# Side-chain swaps in an antibody Fv against a BEN domain protein

A tryptophan is the most distinctive residue of this binding site on a BEN domain-containing protein from Ixodidae, the hard ticks. It sits in a helix, in a patch that also takes in other helical surfaces and the strand and loop at the start of the chain. All structures and binding outcomes here were computed, and none was measured in an experiment.

Target sequence, possibly a single domain: MQVHLGSDIHIPADKWQRLIDEPKDTLFVRKAAKAIWGLQNLYNRSITGTACRRYLYKGGGPGTSVKKALTPTKLQALKSAFEQHLEKYPSKVQNTKRRSNVNRYLADMLKVLKR

Starting Fv: VH: EVQLVESGGGLVQPGGSLRLSCAASGYTFKYFTIHWVRQAPGKGLEWIGGIYPIYGTTIFSPKFKGRFTISADTSKNTAYLQMNSLRAEDTAVYYCARAFGSGEFKYWGQGTLVTVSS VL: DIQMTQSPSSLSASVGDRVTITCRASSSSVELFLHWYQQKPGKAPKLLIYSTSRLQSGVPSRFSGSRSGTDFTLTISSLQPEDFATYYCQQTAKRSTFGQGTKVEIK

Predicted complex (target, then binder):
């Protein structure tokens, strides 16, 4: 399936259908990230890319570990998918507020992933 | 409410150029692809191409690549179809449409007529 | 590019008839990326069915879509007066293409 969220971003048709049927914002964002990046490519990532503070301040272990940023085009693809989710599942919560939570949901998911 | 409004159609001579506009409202413009589709009188629908406004990337039917270009201005929520070297067979109603999900065109404008005639 | 061969080009039917329209894809890659539109004279197309079989909001349940291999079918279970129109399939698996259309007319 070609998802019209980015020129090179493709999600299998069956996965897209299960994704777009998810009514909860948090679960939608988690499922979309897994579909767009894949679980392996989400390990050791952050939204903006930062050095791992623990290794930087300890100084004695392996060299500094740098978290790579999520791919900008894929992040924009996820946000575009979220706009479609918003149109399908209206809520009493304003869409502006729902949009503002996307980065937090992504950050929370990235924190709980184990390597 | 999502709305798409085409404008810029009219009479043009063969070999001429024309720029069509698609003004969009009621949604976050930059996150949805906008496509151009034409329909010659009495004929079927023909996809021309589309643009993803946030990236500025385009995709075209091979038939129209080179003569037609698509652009978008996210500050004006408007997509454009620039048509060059027009021929009589380019006479058609030109629609813009917004894609959703699997690429289906959920929203369409009303169309604008382009007539290429001496 | 993927060609969509739509049949028939036209048909005549009476109110209450069951109508079927078929699009055949030139590639098995279309799968769920097939959509159906209705168009009345002087109007823009209207989305009926997306992703092969999903009914668009506000579209009557007498419309349905299905797939068997590379053959896609739009069915109107009991034709109504407002259903006399031209119908198009569209694939979006690759660069988009439309079928040539099927005009449904009053018998």

Numbering is sequential along each chain, not an antibody scheme. Binder residues are marked heavy or light, and unmarked residues, such as that tryptophan, W16, are the target's.

Round 1. Introduced into the starting design, Y to I at heavy position 55 was a predicted improvement. This CDR-H2 tyrosine had lain against G6, T73 and Q76 and hydrogen-bonded to the backbone of T73 and A77. Isoleucine made no lasting contact, and heavy Y52 lost its bond to the L5 backbone, so the contacts did not explain the gain. The variant became the current lead.

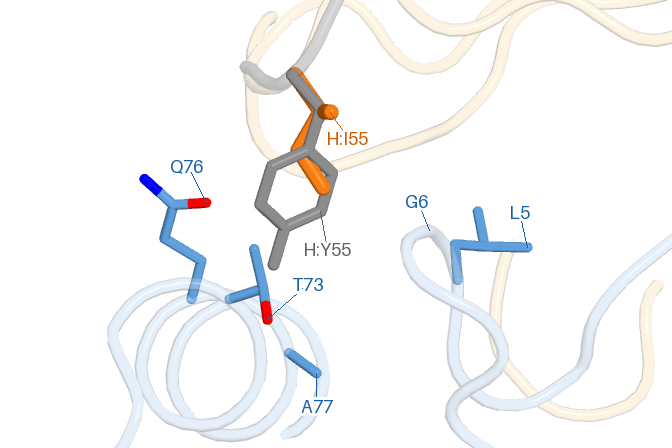
Heavy Y to I at position 55 near L5, G6, T73, Q76 and A77, with the old side chain gray, the new one orange and the target's residues blue. In every panel, a dashed line is a polar contact in that particular model; the text counts only contacts that most of the models share.

Round 2. The computed outcome of Y to F at heavy position 31 with T to S at light position 92 was an improvement. Like tyrosine, the CDR-H1 phenylalanine rested on K79, S80 and E83 and bonded to S80 through its backbone, suggesting that the hydroxyl was dispensable. Light position 92 held no steady contact before or after. Neither swap could be credited alone, and both were kept.

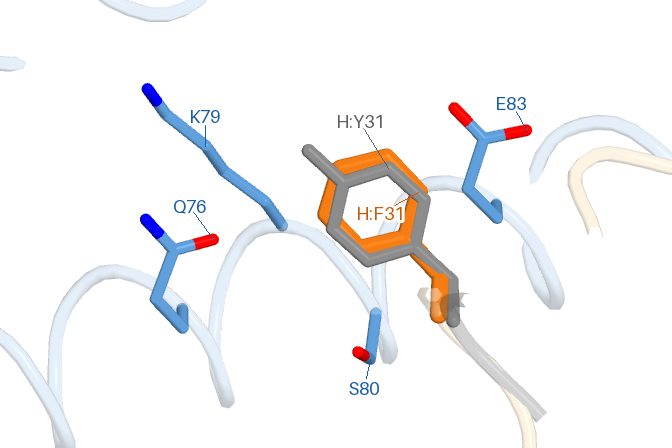
Heavy Y to F at position 31 beside Q76, K79, S80 and E83.

Round 3. With A to N at light position 93, binding was expected to be stronger than the current lead's. Alanine in CDR-L3 had made no regular contact. Asparagine grazed Q2 and H4 on the target's strand, and neighbouring light K94 settled against H4. The longer polar side chain may have helped the loop meet that polar edge. It was carried forward.

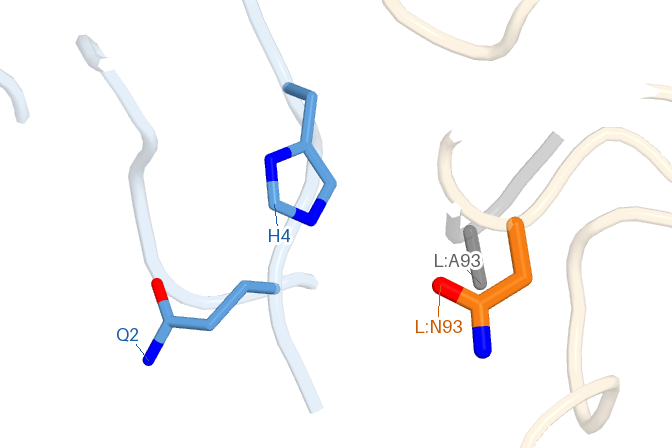
Light A to N at position 93 beside Q2 and H4.

Round 4. The form with Y to R at heavy position 52, T to L at heavy position 57 and E to I at light position 31 was predicted to grip far less tightly. Heavy Y52 had spanned G6 and S80, hydrogen-bonding to the latter. Arginine stayed by G6 but left S80 and bonded to H4 and the S7 backbone. Leucine gave up threonine's bond to the G6 backbone, and isoleucine lost glutamate's contact with M1. The backbone bond from heavy F31 to S80 also went, so a loosened hold on S80 was one plausible cause.

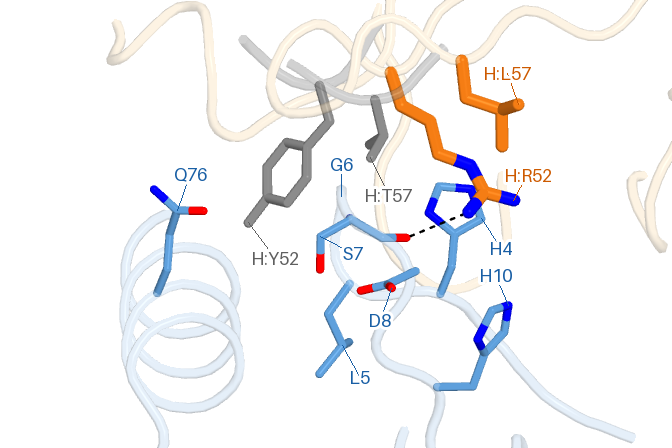
Heavy Y to R at position 52 and T to L at position 57 near H4, G6, S7 and Q76.

Round 5. Together, Y to R at heavy position 27, F to M at heavy position 31 and Y to P at heavy position 107 were a large predicted setback. Both tyrosines had only brushed E87. Proline lost that touch, and arginine put a positive charge near R99. Methionine kept S80 but not K79 or E83, while heavy Y52 came off S80. Repulsion and thinner coverage of the helix could both have contributed.

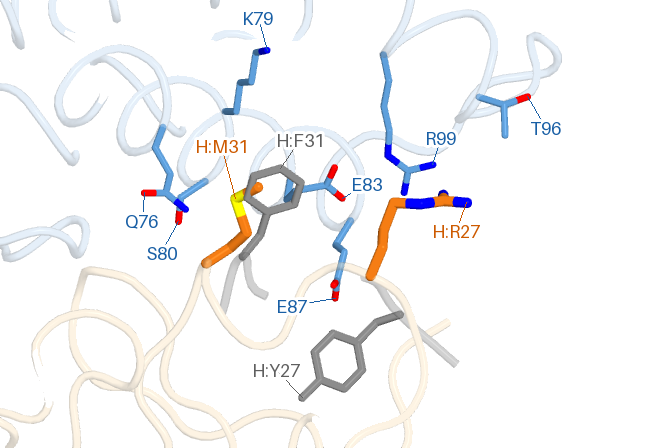
Heavy F to M at position 31 and Y to R at position 27 near K79, S80, E83, E87 and R99.

Round 6. The modelled outcome of F to G at heavy position 31, G to D at heavy position 101 and F to G at light position 33 was a severe loss. No reliable complex emerged. The glycines removed one ring from K79, S80 and E83 and another from M1, V3 and A13. Aspartate added bulk and charge where CDR-H3 had skimmed V3, H4, L5 and W16, a largely nonpolar surface. Any of these could have been responsible.

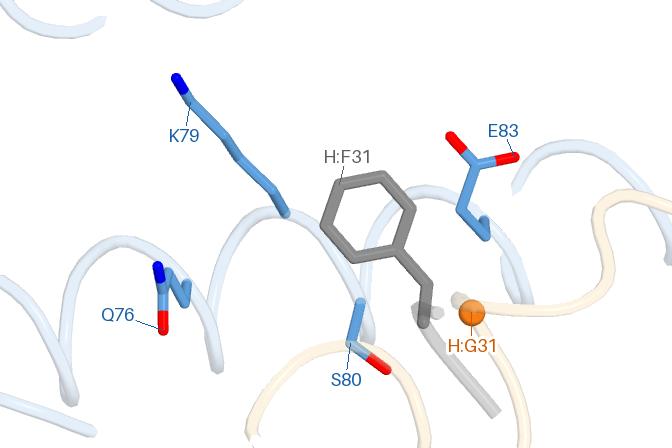
Heavy F to G at position 31 beside Q76, K79, S80 and E83.

Round 7. For R to V at light position 54, binding was expected to be far weaker than the current lead's. This CDR-L2 arginine had formed a salt bridge with D21, hydrogen-bonded to Q17 and leaned on I20, despite the like charge of K88 nearby. With valine, the Fv could not be placed on the target with confidence. A short, uncharged side chain presumably could not replace that reach and charge pairing.

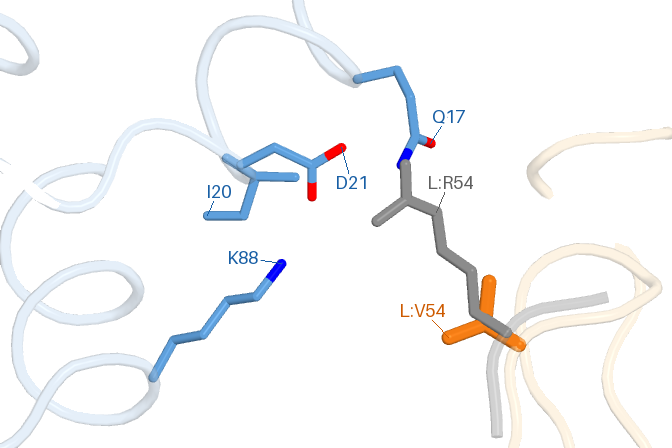
Light R to V at position 54 beside Q17, I20, D21 and K88.

Round 8. The form with F to Y at heavy position 31 and I to L at heavy position 55 was predicted to grip about as tightly as the current lead. Tyrosine reproduced phenylalanine's contacts with K79, S80 and E83. Leucine lay on T73, as isoleucine by then did. Both swaps preserved side-chain character, which fitted the result, and the lead stayed as it was.

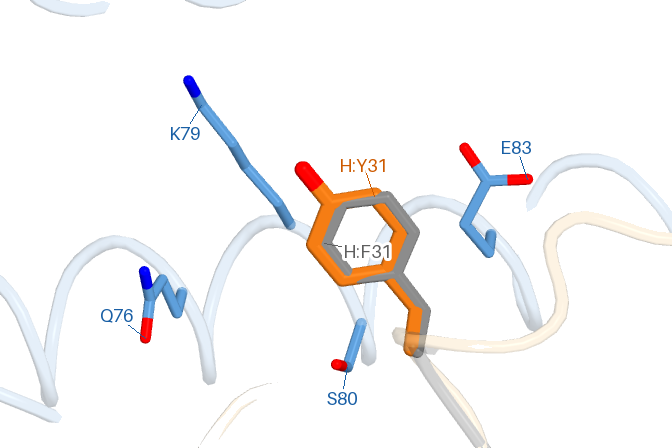
Heavy F to Y at position 31 beside Q76, K79, S80 and E83.

Round 9. Introduced together, T to M at heavy position 28, T to V at heavy position 57 and F to W at light position 33 were neutral for predicted binding. Methionine sat more fully on E83 and R99 than threonine had. Tryptophan kept M1 and A13 and traded V3 for Q2 and W16. Valine, lacking a hydroxyl, lost the bond to the G6 backbone, and light L32 left Q17. Gains and losses may have cancelled, and none of the swaps was kept.

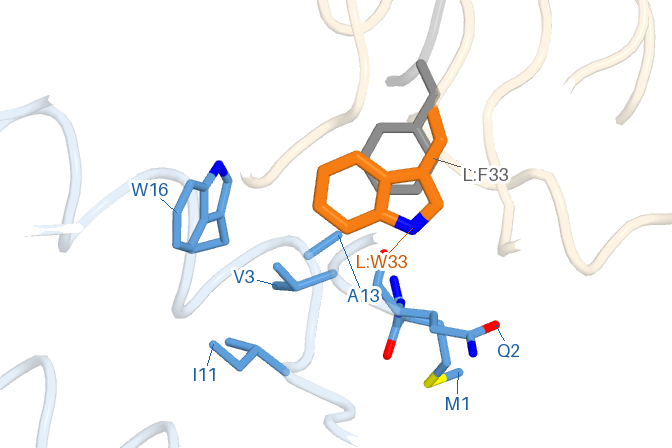
Light F to W at position 33 among M1, Q2, V3, A13 and W16.

Round 10. The computed outcome of Y to N at heavy position 52 was a large loss. Asparagine just reached G6 and lost both the packing and the hydrogen bond at S80. Heavy F32, heavy I55 and light L32 also slipped off Q84, T73 and Q17, respectively. Since arginine had likewise missed S80, the position appeared to need tyrosine's rigid span between loop and helix.

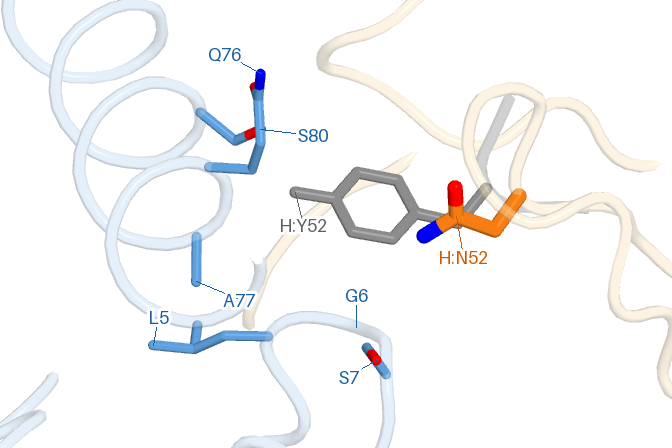
Heavy Y to N at position 52 near G6, S7, Q76 and S80.

Round 11. With Y to R at heavy position 27 and R to Y at heavy position 98, expected binding fell far below the current lead's. The model found no trustworthy arrangement of the complex. Heavy R98 had formed a salt bridge with E87, which tyrosine could not do, and arginine at heavy position 27 had sat close to R99 in round 5. Either electrostatic change could have done the damage.

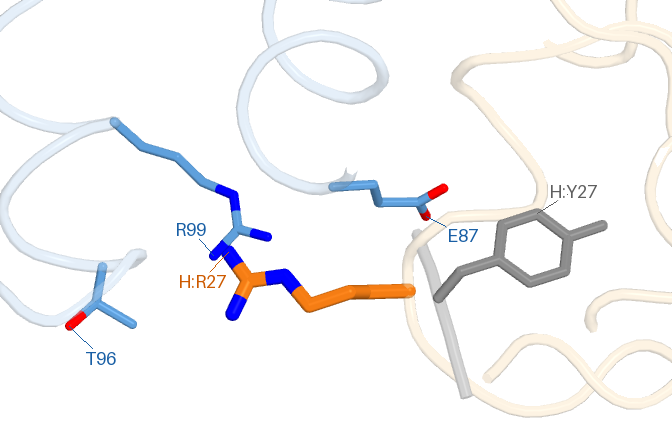
Heavy Y to R at position 27 near E87, T96 and R99, with the variant laid onto the earlier design's pose.

Round 12. The form with S to R at heavy position 102, L to Q at light position 32 and Y to L at light position 50 was predicted to hold the target much less tightly. Serine had lightly touched V3 and W16, whereas arginine hydrogen-bonded to Q17. Glutamine lost leucine's packing on Q17, and the framework swap at light position 50 ended a faint contact with K88. The new bond evidently did not compensate, though the blame could not be divided.

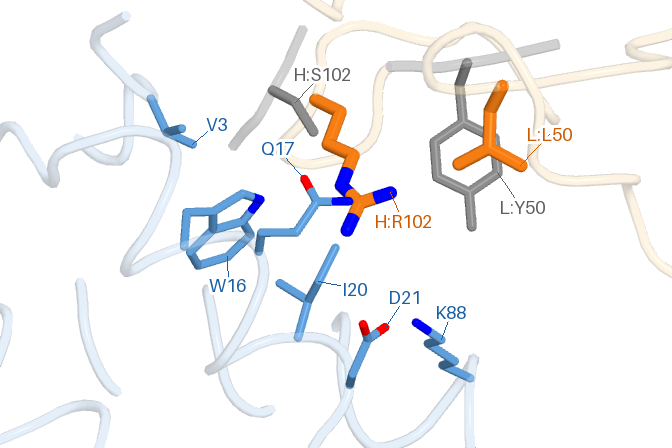
Heavy S to R at position 102 and light Y to L at position 50 near V3, W16, Q17 and K88.

Round 13. Combining T to A at heavy position 28, F to I at heavy position 32 and S to D at light position 29 was a major predicted setback. Alanine met E83 but not R99, isoleucine kept E83 but lost Q84, and aspartate dropped a slight touch on M1. Heavy F31 also left E83, heavy Y52 stopped packing on S80, and heavy F100 left L5. The smaller CDR-H1 side chains may have unsettled the neighbouring rings.

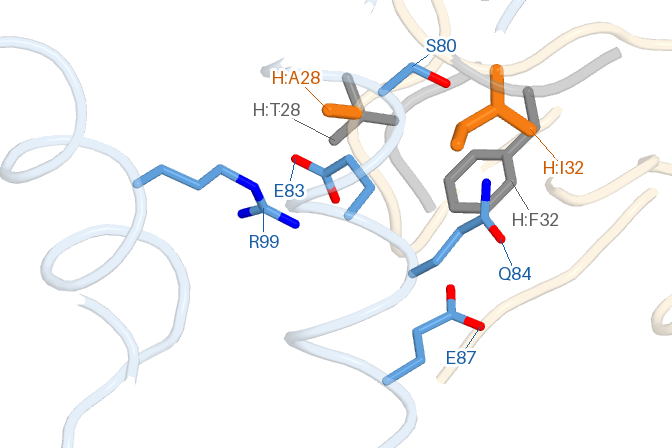
Heavy F to I at position 32 and T to A at position 28 near E83, Q84, E87 and R99.

Round 14. The modelled outcome of F to Y at heavy position 100 was a steep loss. This CDR-H3 ring, which had lain on Q84 and E87 in the starting design, nestled among L5, W16, S80 and A81 in the current lead. Tyrosine sat outside that pocket, against Q84 and hydrogen-bonded to E87, and contacts with S80, T73 and Q17 loosened elsewhere. The mostly nonpolar pocket probably had no place for a hydroxyl.

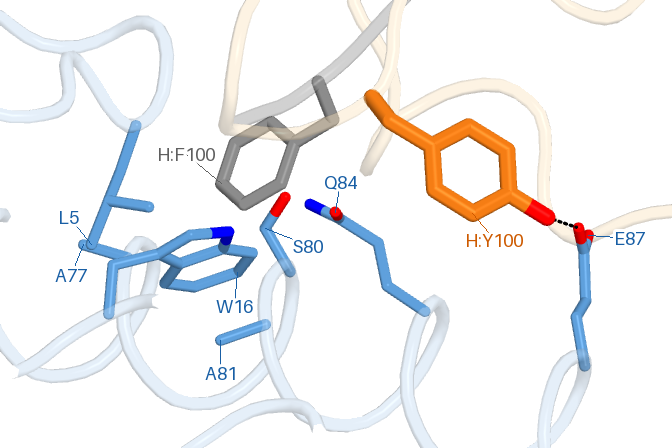
Heavy F to Y at position 100 among L5, W16, S80, A81, Q84 and E87.

Round 15. For F to Y at heavy position 32 with S to T at light position 51, binding was expected to be weaker than the current lead's. Tyrosine kept the packing on E83 and Q84 and added hydrogen bonds to their backbone and to E87. Threonine grazed Q17 as serine had, while light L32 lost its hold there. The contacts offered no clear explanation for the decline.

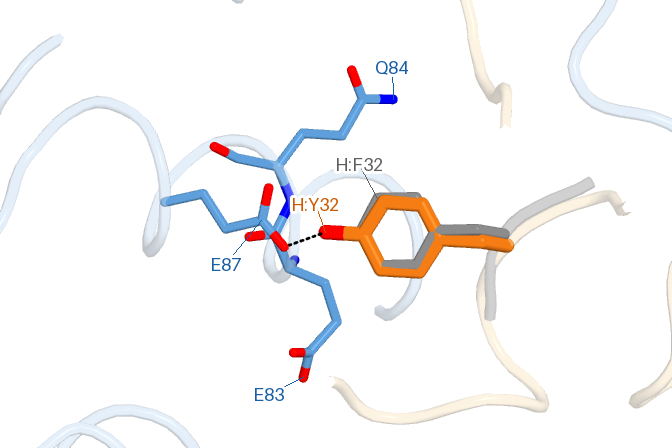
Heavy F to Y at position 32 beside E83, Q84 and E87.

Round 16. The form with I to V at heavy position 54, I to L at heavy position 55 and S to G at light position 29 was predicted to grip more tightly. The three positions kept their respective contacts with Q76, T73 and, faintly, M1. Elsewhere, light L32 gained V3 and W16, and heavy T28 closed on E83, suggesting a subtle reseating. No single swap could be credited, and all were kept.

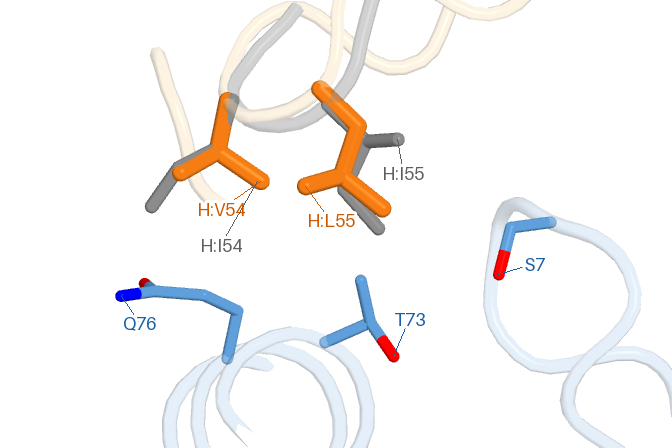
Heavy I to L at position 55 and I to V at position 54 near S7, T73 and Q76.

The round 16 design was the best overall, with a confidently modelled interface and far better predicted binding than the start. It carried heavy F31, V54 and L55 and light G29, S92 and N93.

Final Fv: VH: EVQLVESGGGLVQPGGSLRLSCAASGYTFKFFTIHWVRQAPGKGLEWIGGIYPVLGTTIFSPKFKGRFTISADTSKNTAYLQMNSLRAEDTAVYYCARAFGSGEFKYWGQGTLVTVSS VL: DIQMTQSPSSLSASVGDRVTITCRASSSGVELFLHWYQQKPGKAPKLLIYSTSRLQSGVPSRFSGSRSGTDFTLTISSLQPEDFATYYCQQSNKRSTFGQGTKVEIK

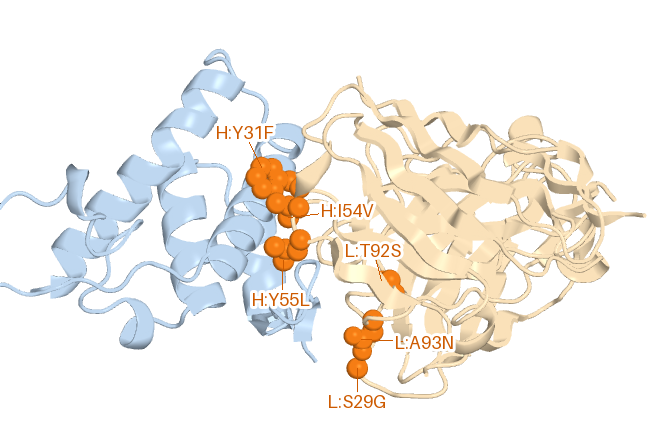
The whole final complex, with the target pale blue, the binder pale orange and side chains that differ from the start as orange spheres.

For this target, the predictions favored phenylalanine at heavy position 100 in the pocket by L5 and W16, tyrosine at heavy position 52 bridging G6 and S80, and arginine at light position 54 paired with D21. Single swaps supported each of these. Evidence from combined swaps also pointed to heavy R98 opposite E87, either F or Y at heavy position 31, and phenylalanine at heavy position 32 on the same helix. Hydrophobic side chains at light positions 32 and 33 covered the surface around V3. The modelled interface preferred an aliphatic side chain to tyrosine at heavy position 55, and asparagine to alanine at light position 93.

The predictions argued against a hydroxyl in the W16 pocket, shrinking the contacting rings, breaking either salt bridge and, less certainly, adding positive charge near R99. New hydrogen bonds were a poor guide on their own, since several variants gained them and still lost predicted binding.